# Side-chain changes in a minibinder against a SnoaL-like protein

The binder covers a surface of the target where an aromatic helix, an adjoining loop and the face of several strands come together, with charged residues along the rim. The target is a SnoaL-like domain-containing protein from Pseudomonadota, possibly one domain of a longer chain, and the binder is a helical protein of 92 residues.

Target sequence: MRLVAAAIAFALTSTAVQAEECKLTPKQVVSQFMDEFYIQKKVRSSFEKWVDPGYIQHNPYAATGRDAAITFLEKFVADNPGQKTTIHRVIADGNLVAVHSHGWNENGDAAAKRGFAVIDIFRVEGCRVMEHWDVLSPVPEASANSNTMF

Starting binder sequence: MERFYLSEEQAEEQLEAFRDGLDNLPEQKAVFLAYFIGGSIMDLVDEVVRGREDPSDVADEIRDLFEDGVINEDVADELLDLLEEFVDRLRR

The predicted pose of the binder on its target:
Amino acid sequence: MRLVAAAIAFALTSTAVQAEECKLTPKQVVSQFMDEFYIQKKVRSSFEKWVDPGYIQHNPYAATGRDAAITFLEKFVADNPGQKTTIHRVIADGNLVAVHSHGWNENGDAAAKRGFAVIDIFRVEGCRVMEHWDVLSPVPEASANSNTMF
Amino acid sequence: MERFYLSEEQAEEQLEAFRDGLDNLPEQKAVFLAYFIGGSIMDLVDEVVRGREDPSDVADEIRDLFEDGVINEDVADELLDLLEEFVDRLRR
Repeated sequence: MRLVAAAIAFALTSTAVQAEECKLTPKQVVSQFMDEFYIQKKVRSSFEKWVDPGYIQHNPYAATGRDAAITFLEKFVADNPGQKTTIHRVIADGNLVAVHSHGWNENGDAAAKRGFAVIDIFRVEGCRVMEHWDVLSPVPEASANSNTMF
Repeated sequence: MERFYLSEEQAEEQLEAFRDGLDNLPEQKAVFLAYFIGGSIMDLVDEVVRGREDPSDVADEIRDLFEDGVINEDVADELLDLLEEFVDRLRR
């Protein structure tokens, strides 16, 4: 019984010593990532800092992987210097974080200027974004009510 | 090298027809293109209707986007089909 107890203590000690803890909550990880990526438009540096290389993408028209995301989004930002984003809400439940934002192009036509309501959902592990889903909906010219989509 | 010299009214009609083609794609594809790609493609198509760009340069951009992994094959094929229809209309 003493040898079994020593083995258990050794295994627990080894696990604890090797663990590296992120000091940020999932909400804080995503909020800092979104500020650097969406607001500051620092595509490569924000993805390299906050996103895992194996980043799993669920948008059916975008490739999976961090490097694929960087390639795609660097092109998007370069081609659309008028692109703007306002982050309206960040909601976290455990390791899942949802971001509600408005993306528009102030240099585009009327539809592009109205832009899109965006929901991004991220899964976080440690200080890294691991996985992403999104939903985009165009902002219409008219609404059945007096409220915005934001 | 192929250039088209349209009246203002004809240019506006052809540009609108191309945008309608994008907007009539299945909803999720139309939304993706409208947000991420449609602005840059529409800028190139605008240059074509103004006589300042060759349609083959638009096709080359679409293929480059696919080869670089920015768009998948399904999206690239849709854009190339729309471009072919557009060029066919200009040639009539």

Every structure described here, and every gain, loss or tie, is a computational estimate rather than a measurement.

In the starting model, binder helix 2 supplies most of the contacts. It runs past target Y61 in the loop, F72 and F76 in the helix, and Q83, G103, F116 and L136 in the strands. Binder helix 3 and the loop after it lie along the target helix, while binder R19 forms a salt bridge with target D109. Each candidate is compared with the parent sequence, meaning the best design up to that point. Mutations always refer to the binder.

## Helix 2 across the loop and aromatic patch

The first candidate carries K29M, and its predicted affinity for the target improves. Binder position 29, in helix 2, rests against target Y61 as either lysine or methionine. Methionine offers a similarly long, flexible chain without the charge, which may make it easier to bury against the ring. K29M enters the parent sequence.

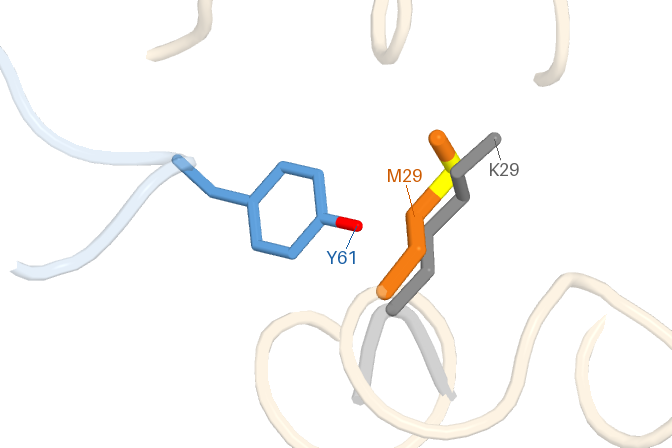
K29M beside target Y61, with the old side chain in gray, the new one in orange and target residues in blue. Each close-up shows one of several predicted models, with close polar atoms joined by dashes; a bond that most other predictions lack is treated as absent in the text.

F36L is evaluated for its effect on binding, and the computed call is strongly unfavorable. Binder F36, in helix 2, lies against target F72, F76 and L136. Leucine still meets both phenylalanines but no longer reaches L136. It is smaller and has no flat ring, so it probably fills this aromatic site less well. The parent sequence keeps F36.

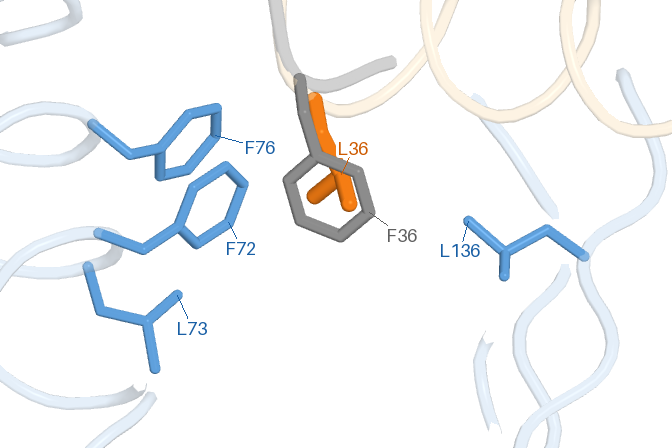
F36L with target F72, L73, F76 and L136.

Taken together, F32M, Y35W and I71F may well bind much less tightly than the parent sequence, according to the prediction. In the parent, binder F32 sits against target Y61 and F72. Binder Y35 hydrogen-bonds to target Q83 and contacts F76, G103, F116 and L136, while binder I71, in a loop, only grazes target Y61. The candidate cannot be placed reliably on the target, so its new contacts are unknown. Removing one central ring while enlarging another could spoil the fit, but no single mutation can be blamed, and none is kept.

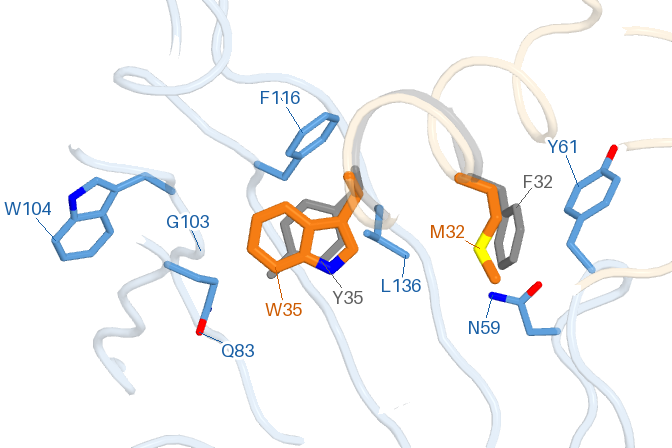
Y35W and F32M with target N59, Y61, Q83, G103, W104, F116 and L136.

Y35I is predicted to destabilize the complex. Isoleucine keeps the contacts with target F116 and L136, but gives up F76, G103 and the hydrogen bond to Q83. The neighboring binder F36 also loses touch with target L136. A short, nonpolar side chain apparently covers the near part of this site without reaching its polar end. Y35 stays in the parent sequence.

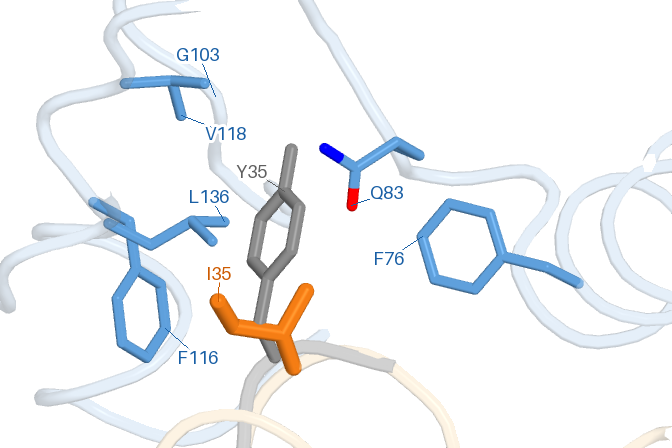
Y35I with target F76, Q83, G103, F116, V118 and L136.

Under Q28G, predicted binding is essentially preserved. Binder Q28, in helix 2, leans on target Y61, whereas glycine hardly meets it. The glutamine side chain therefore seems to add little, perhaps because binder M29, F32 and V75 also surround that ring. With no clear gain, the parent sequence is unchanged.

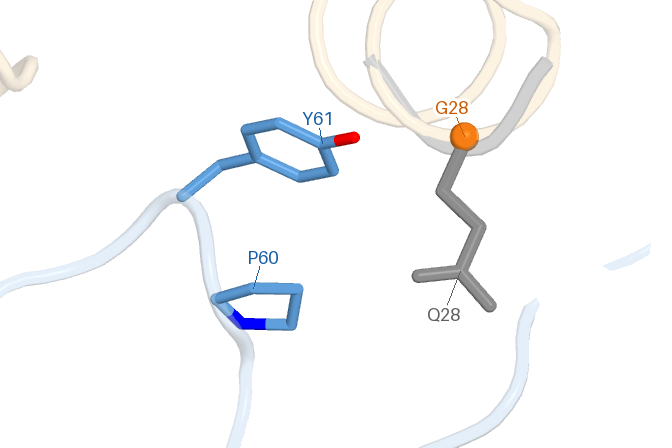
Q28G with target P60 and Y61.

## Contacts around the target helix and Y61

If V70I is tested, it is expected to come out ahead of the parent sequence. Binder V70, in the loop after helix 3, contacts only target F72. Isoleucine keeps that contact and extends to T71 and K75. The extra carbon plausibly fills space along the target helix while preserving the branched shape of valine. V70I joins K29M in the parent sequence.

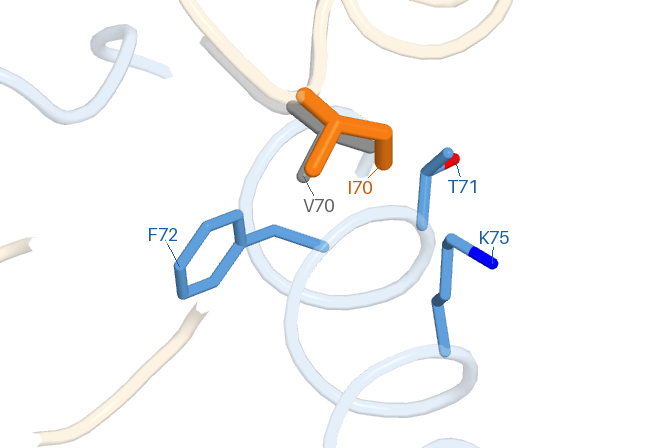
V70I with target T71, F72 and K75.

The next candidate carries M29I, and its predicted affinity worsens sharply. Both side chains contact target Y61, so the contacts alone do not explain the drop. Lysine and methionine are both long and unbranched, whereas isoleucine branches next to the backbone and may fit poorly between helix 2 and the ring. Hydrophobicity alone appears insufficient here, and M29 is retained.

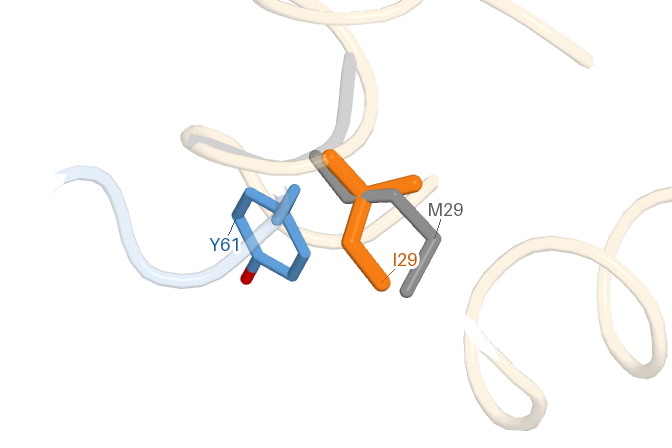
M29I beside target Y61.

Y35K, F36L and D68E are evaluated together, and the computed call is strongly unfavorable. Binder K35 lies on target F116 and L136 but lacks tyrosine's contact with G103 and its hydrogen bond to Q83. Binder position 36 meets target F72 and F76 before and after the change, and position 68, in helix 3, only brushes target T71 as either acid.

F36L was very costly alone and could account for much of this result, leaving the effects of the other two mutations unresolved. Its contact partners do not change here, which suggests that the fit of the ring matters more than reaching target L136. None of the three is kept.

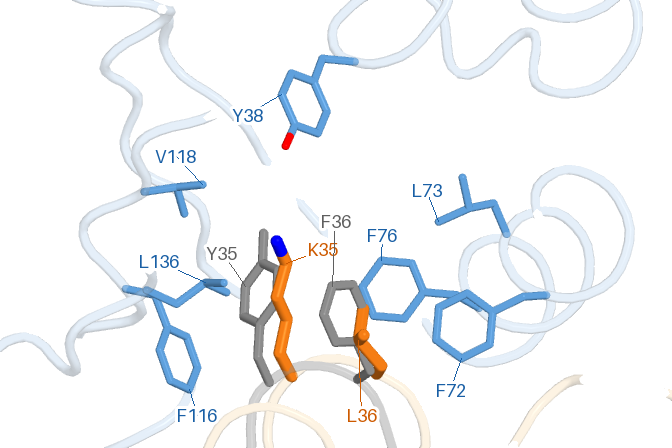
Y35K and F36L with target Y38, F72, L73, F76, F116, V118 and L136.

## The strand face and the charged rim

Taken alone, the V31A variant is predicted to bind about as tightly as the parent sequence. Binder V31, in helix 2, rests on target L136, while alanine makes only glancing contact with F116 and L136. This small hydrophobic contact seems dispensable when the rest of the interface is intact. The parent sequence keeps V31.

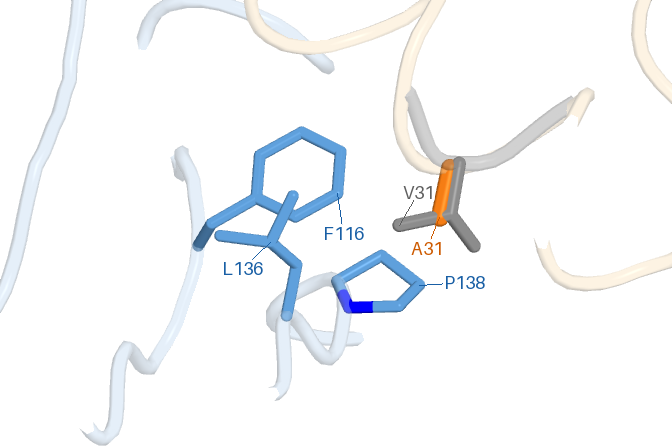
V31A with target F116, L136 and P138.

E61A leaves the computed stability of the complex about unchanged. Binder E61, in helix 3, forms a salt bridge with target K75, and alanine has no persistent contact with the target. Exposed salt bridges often contribute little because water competes for both charges, which may be the case here. E61 remains.

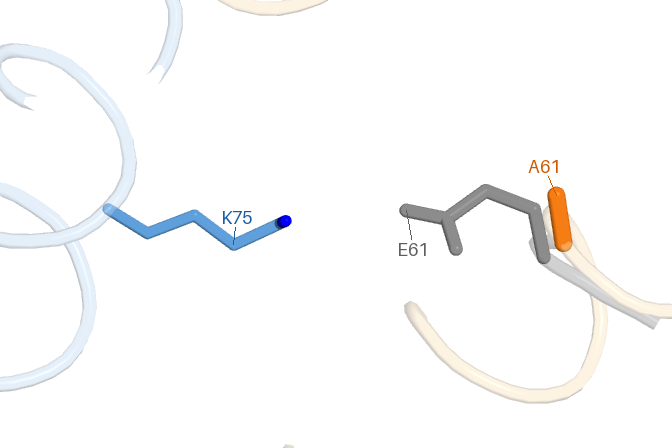
E61A near target K75.

Under A34Y, predicted binding is impaired. Binder position 34, in helix 2, contacts target F116 as either alanine or tyrosine, so the much larger side chain gains no new partner. The contacts show no specific cause, although a ring may crowd a spot where the helix sits close to the target. A34 is retained.

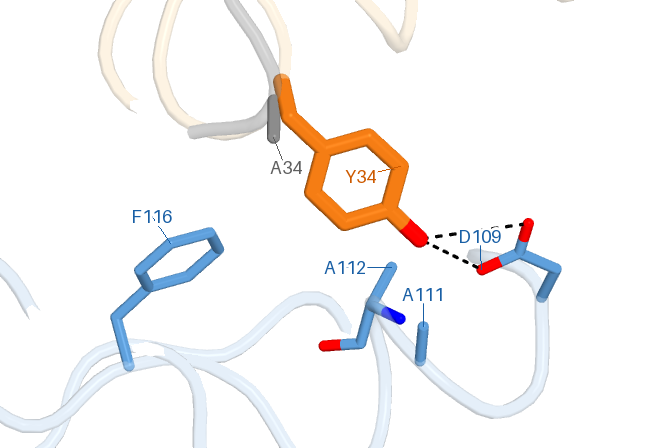
A34Y with target D109, A111, A112 and F116.

## Helix 2 and its supporting positions

If Q28G, Y35R and S40K are tested together, they are expected to come out ahead of the parent sequence. Binder position 28 makes only marginal contact with the target loop before and after. Binder R35 gives up target G103 but retains the contacts with F116 and L136 and the hydrogen bond to Q83. Arginine's long chain and flat, polar tip can plausibly do much of what tyrosine does, whereas neither isoleucine nor lysine made that bond.

Binder S40, also in helix 2, has no steady partner in the parent, while K40 lies against target D79, an opposite charge. Two potential repulsions appear as well, between binder K40 and target K75 and between binder E61 and target D79. Q28G was neutral in an earlier parent, which points toward the other two mutations, but neither is isolated. All three enter the parent sequence.

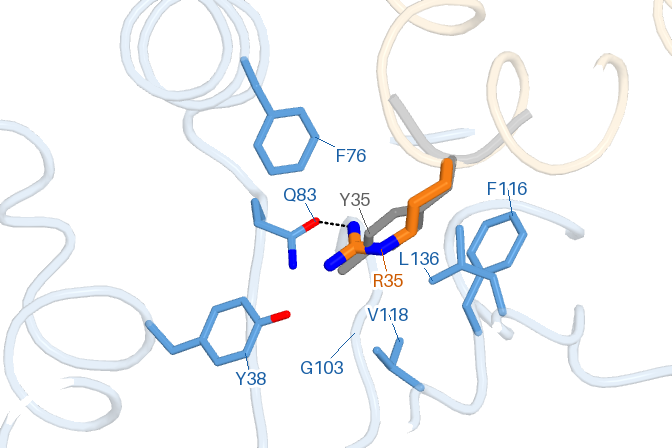
Y35R with target Y38, F76, Q83, G103, F116, V118 and L136.

With E78Y, predicted affinity worsens greatly. Binder position 78, in helix 4, has no lasting contact with the target as either residue. Elsewhere, binder I70 loses target T71 and K75, binder K40 is no longer close to target K75, and binder F36 gains target L136. These shifts suggest an indirect effect on the binder's shape or placement, though they do not establish the cause. E78 is kept.

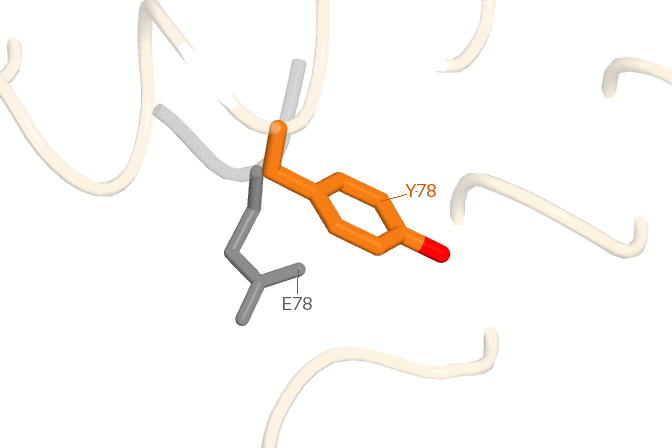
E78Y, with no target residue close enough to be drawn.

V31A, D54S and N72M are evaluated as one candidate, and the computed call is strongly unfavorable. Binder A31 only skims target F116 and L136, which valine contacts fully in this parent. Binder loop position 54 stays clear of the target. Binder N72, also in a loop, grazes target P60 and Y61, while M72 settles against Y61 and A63.

Along the target helix, however, binder K40 loses its contact with target D79, binder L65 loses target K75, and binder E61 is no longer near target D79. The added packing at one edge may come at the expense of the other. V31A was tolerated in an earlier parent, but the loss cannot be assigned to any one mutation, and none is kept.

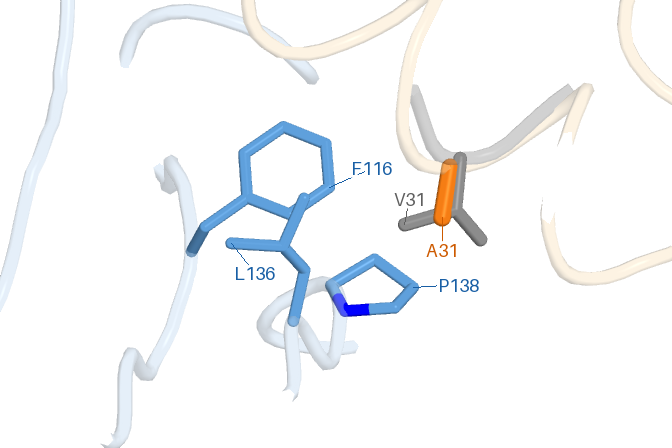
V31A with target F116, L136 and P138.

Taken together, F36M, K40R and V75R are predicted to bind far less tightly than the parent sequence. In the parent, binder F36 contacts target F72 and F76, binder K40 lies against target D79, and binder V75, in helix 4, touches target Y61. The model finds no dependable bound arrangement for the candidate. Losing the ring at position 36 is a plausible cause given F36L, but so is placing a large, charged residue at position 75. The parent sequence stands.

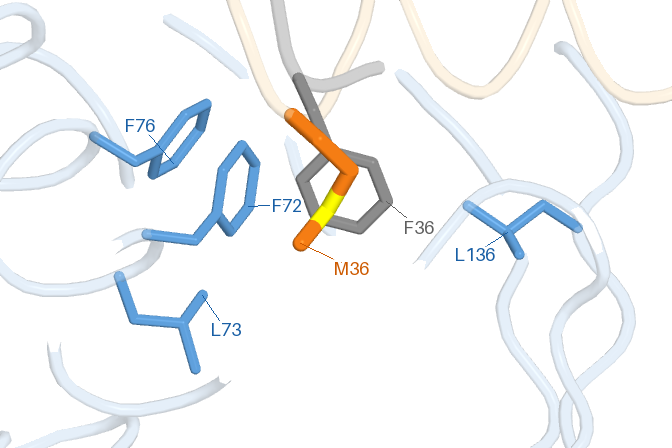
F36M with target F72, L73, F76 and L136.

## The resulting interface

The best design overall carries Q28G, K29M, Y35R, S40K and V70I. It is predicted to bind far better than the starting design, and its interface is modelled with confidence.

Final binder sequence: MERFYLSEEQAEEQLEAFRDGLDNLPEGMAVFLARFIGGKIMDLVDEVVRGREDPSDVADEIRDLFEDGIINEDVADELLDLLEEFVDRLRR

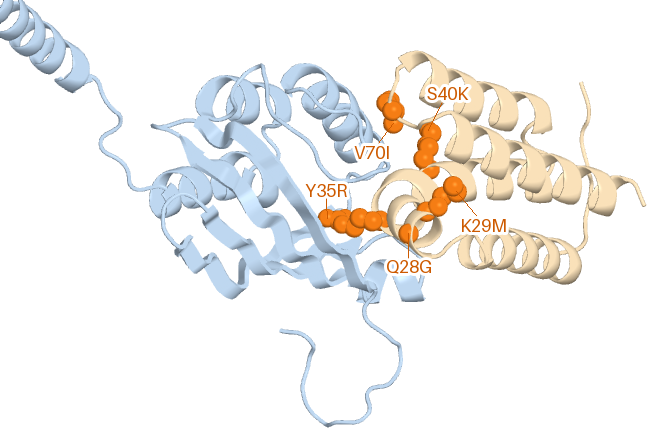
The whole final complex, with the target in pale blue, the binder in pale orange and side chains that differ from the start as orange spheres.

## What the predictions favor on this surface

The predictions favor an interface carried by binder helix 2. Binder position 36 is best served by phenylalanine against target F72 and F76. Binder F32 spans target Y61 and F72 and is prudent to keep, although it was never changed alone. Position 29 favors flexible, unbranched methionine against target Y61, to which it also makes a backbone hydrogen bond in the final model. Position 35 appears to need a long side chain that lies across target F116 and L136 and hydrogen-bonds to Q83, as tyrosine and arginine do.

Around this core, the predictions favor isoleucine at binder position 70, along the target helix, and a small residue at position 34, against target F116. Lysine at binder position 40 is compatible with the rim near target D79, though its own contribution is unknown. Binder positions 28, 31 and 61 each tolerate a smaller side chain.

The changes to avoid, by these predictions, are leucine at binder position 36, isoleucine at 29 or 35, and tyrosine at 34. Positions away from the target also call for care, since tyrosine at binder position 78 is strongly disfavored without making any steady contact of its own.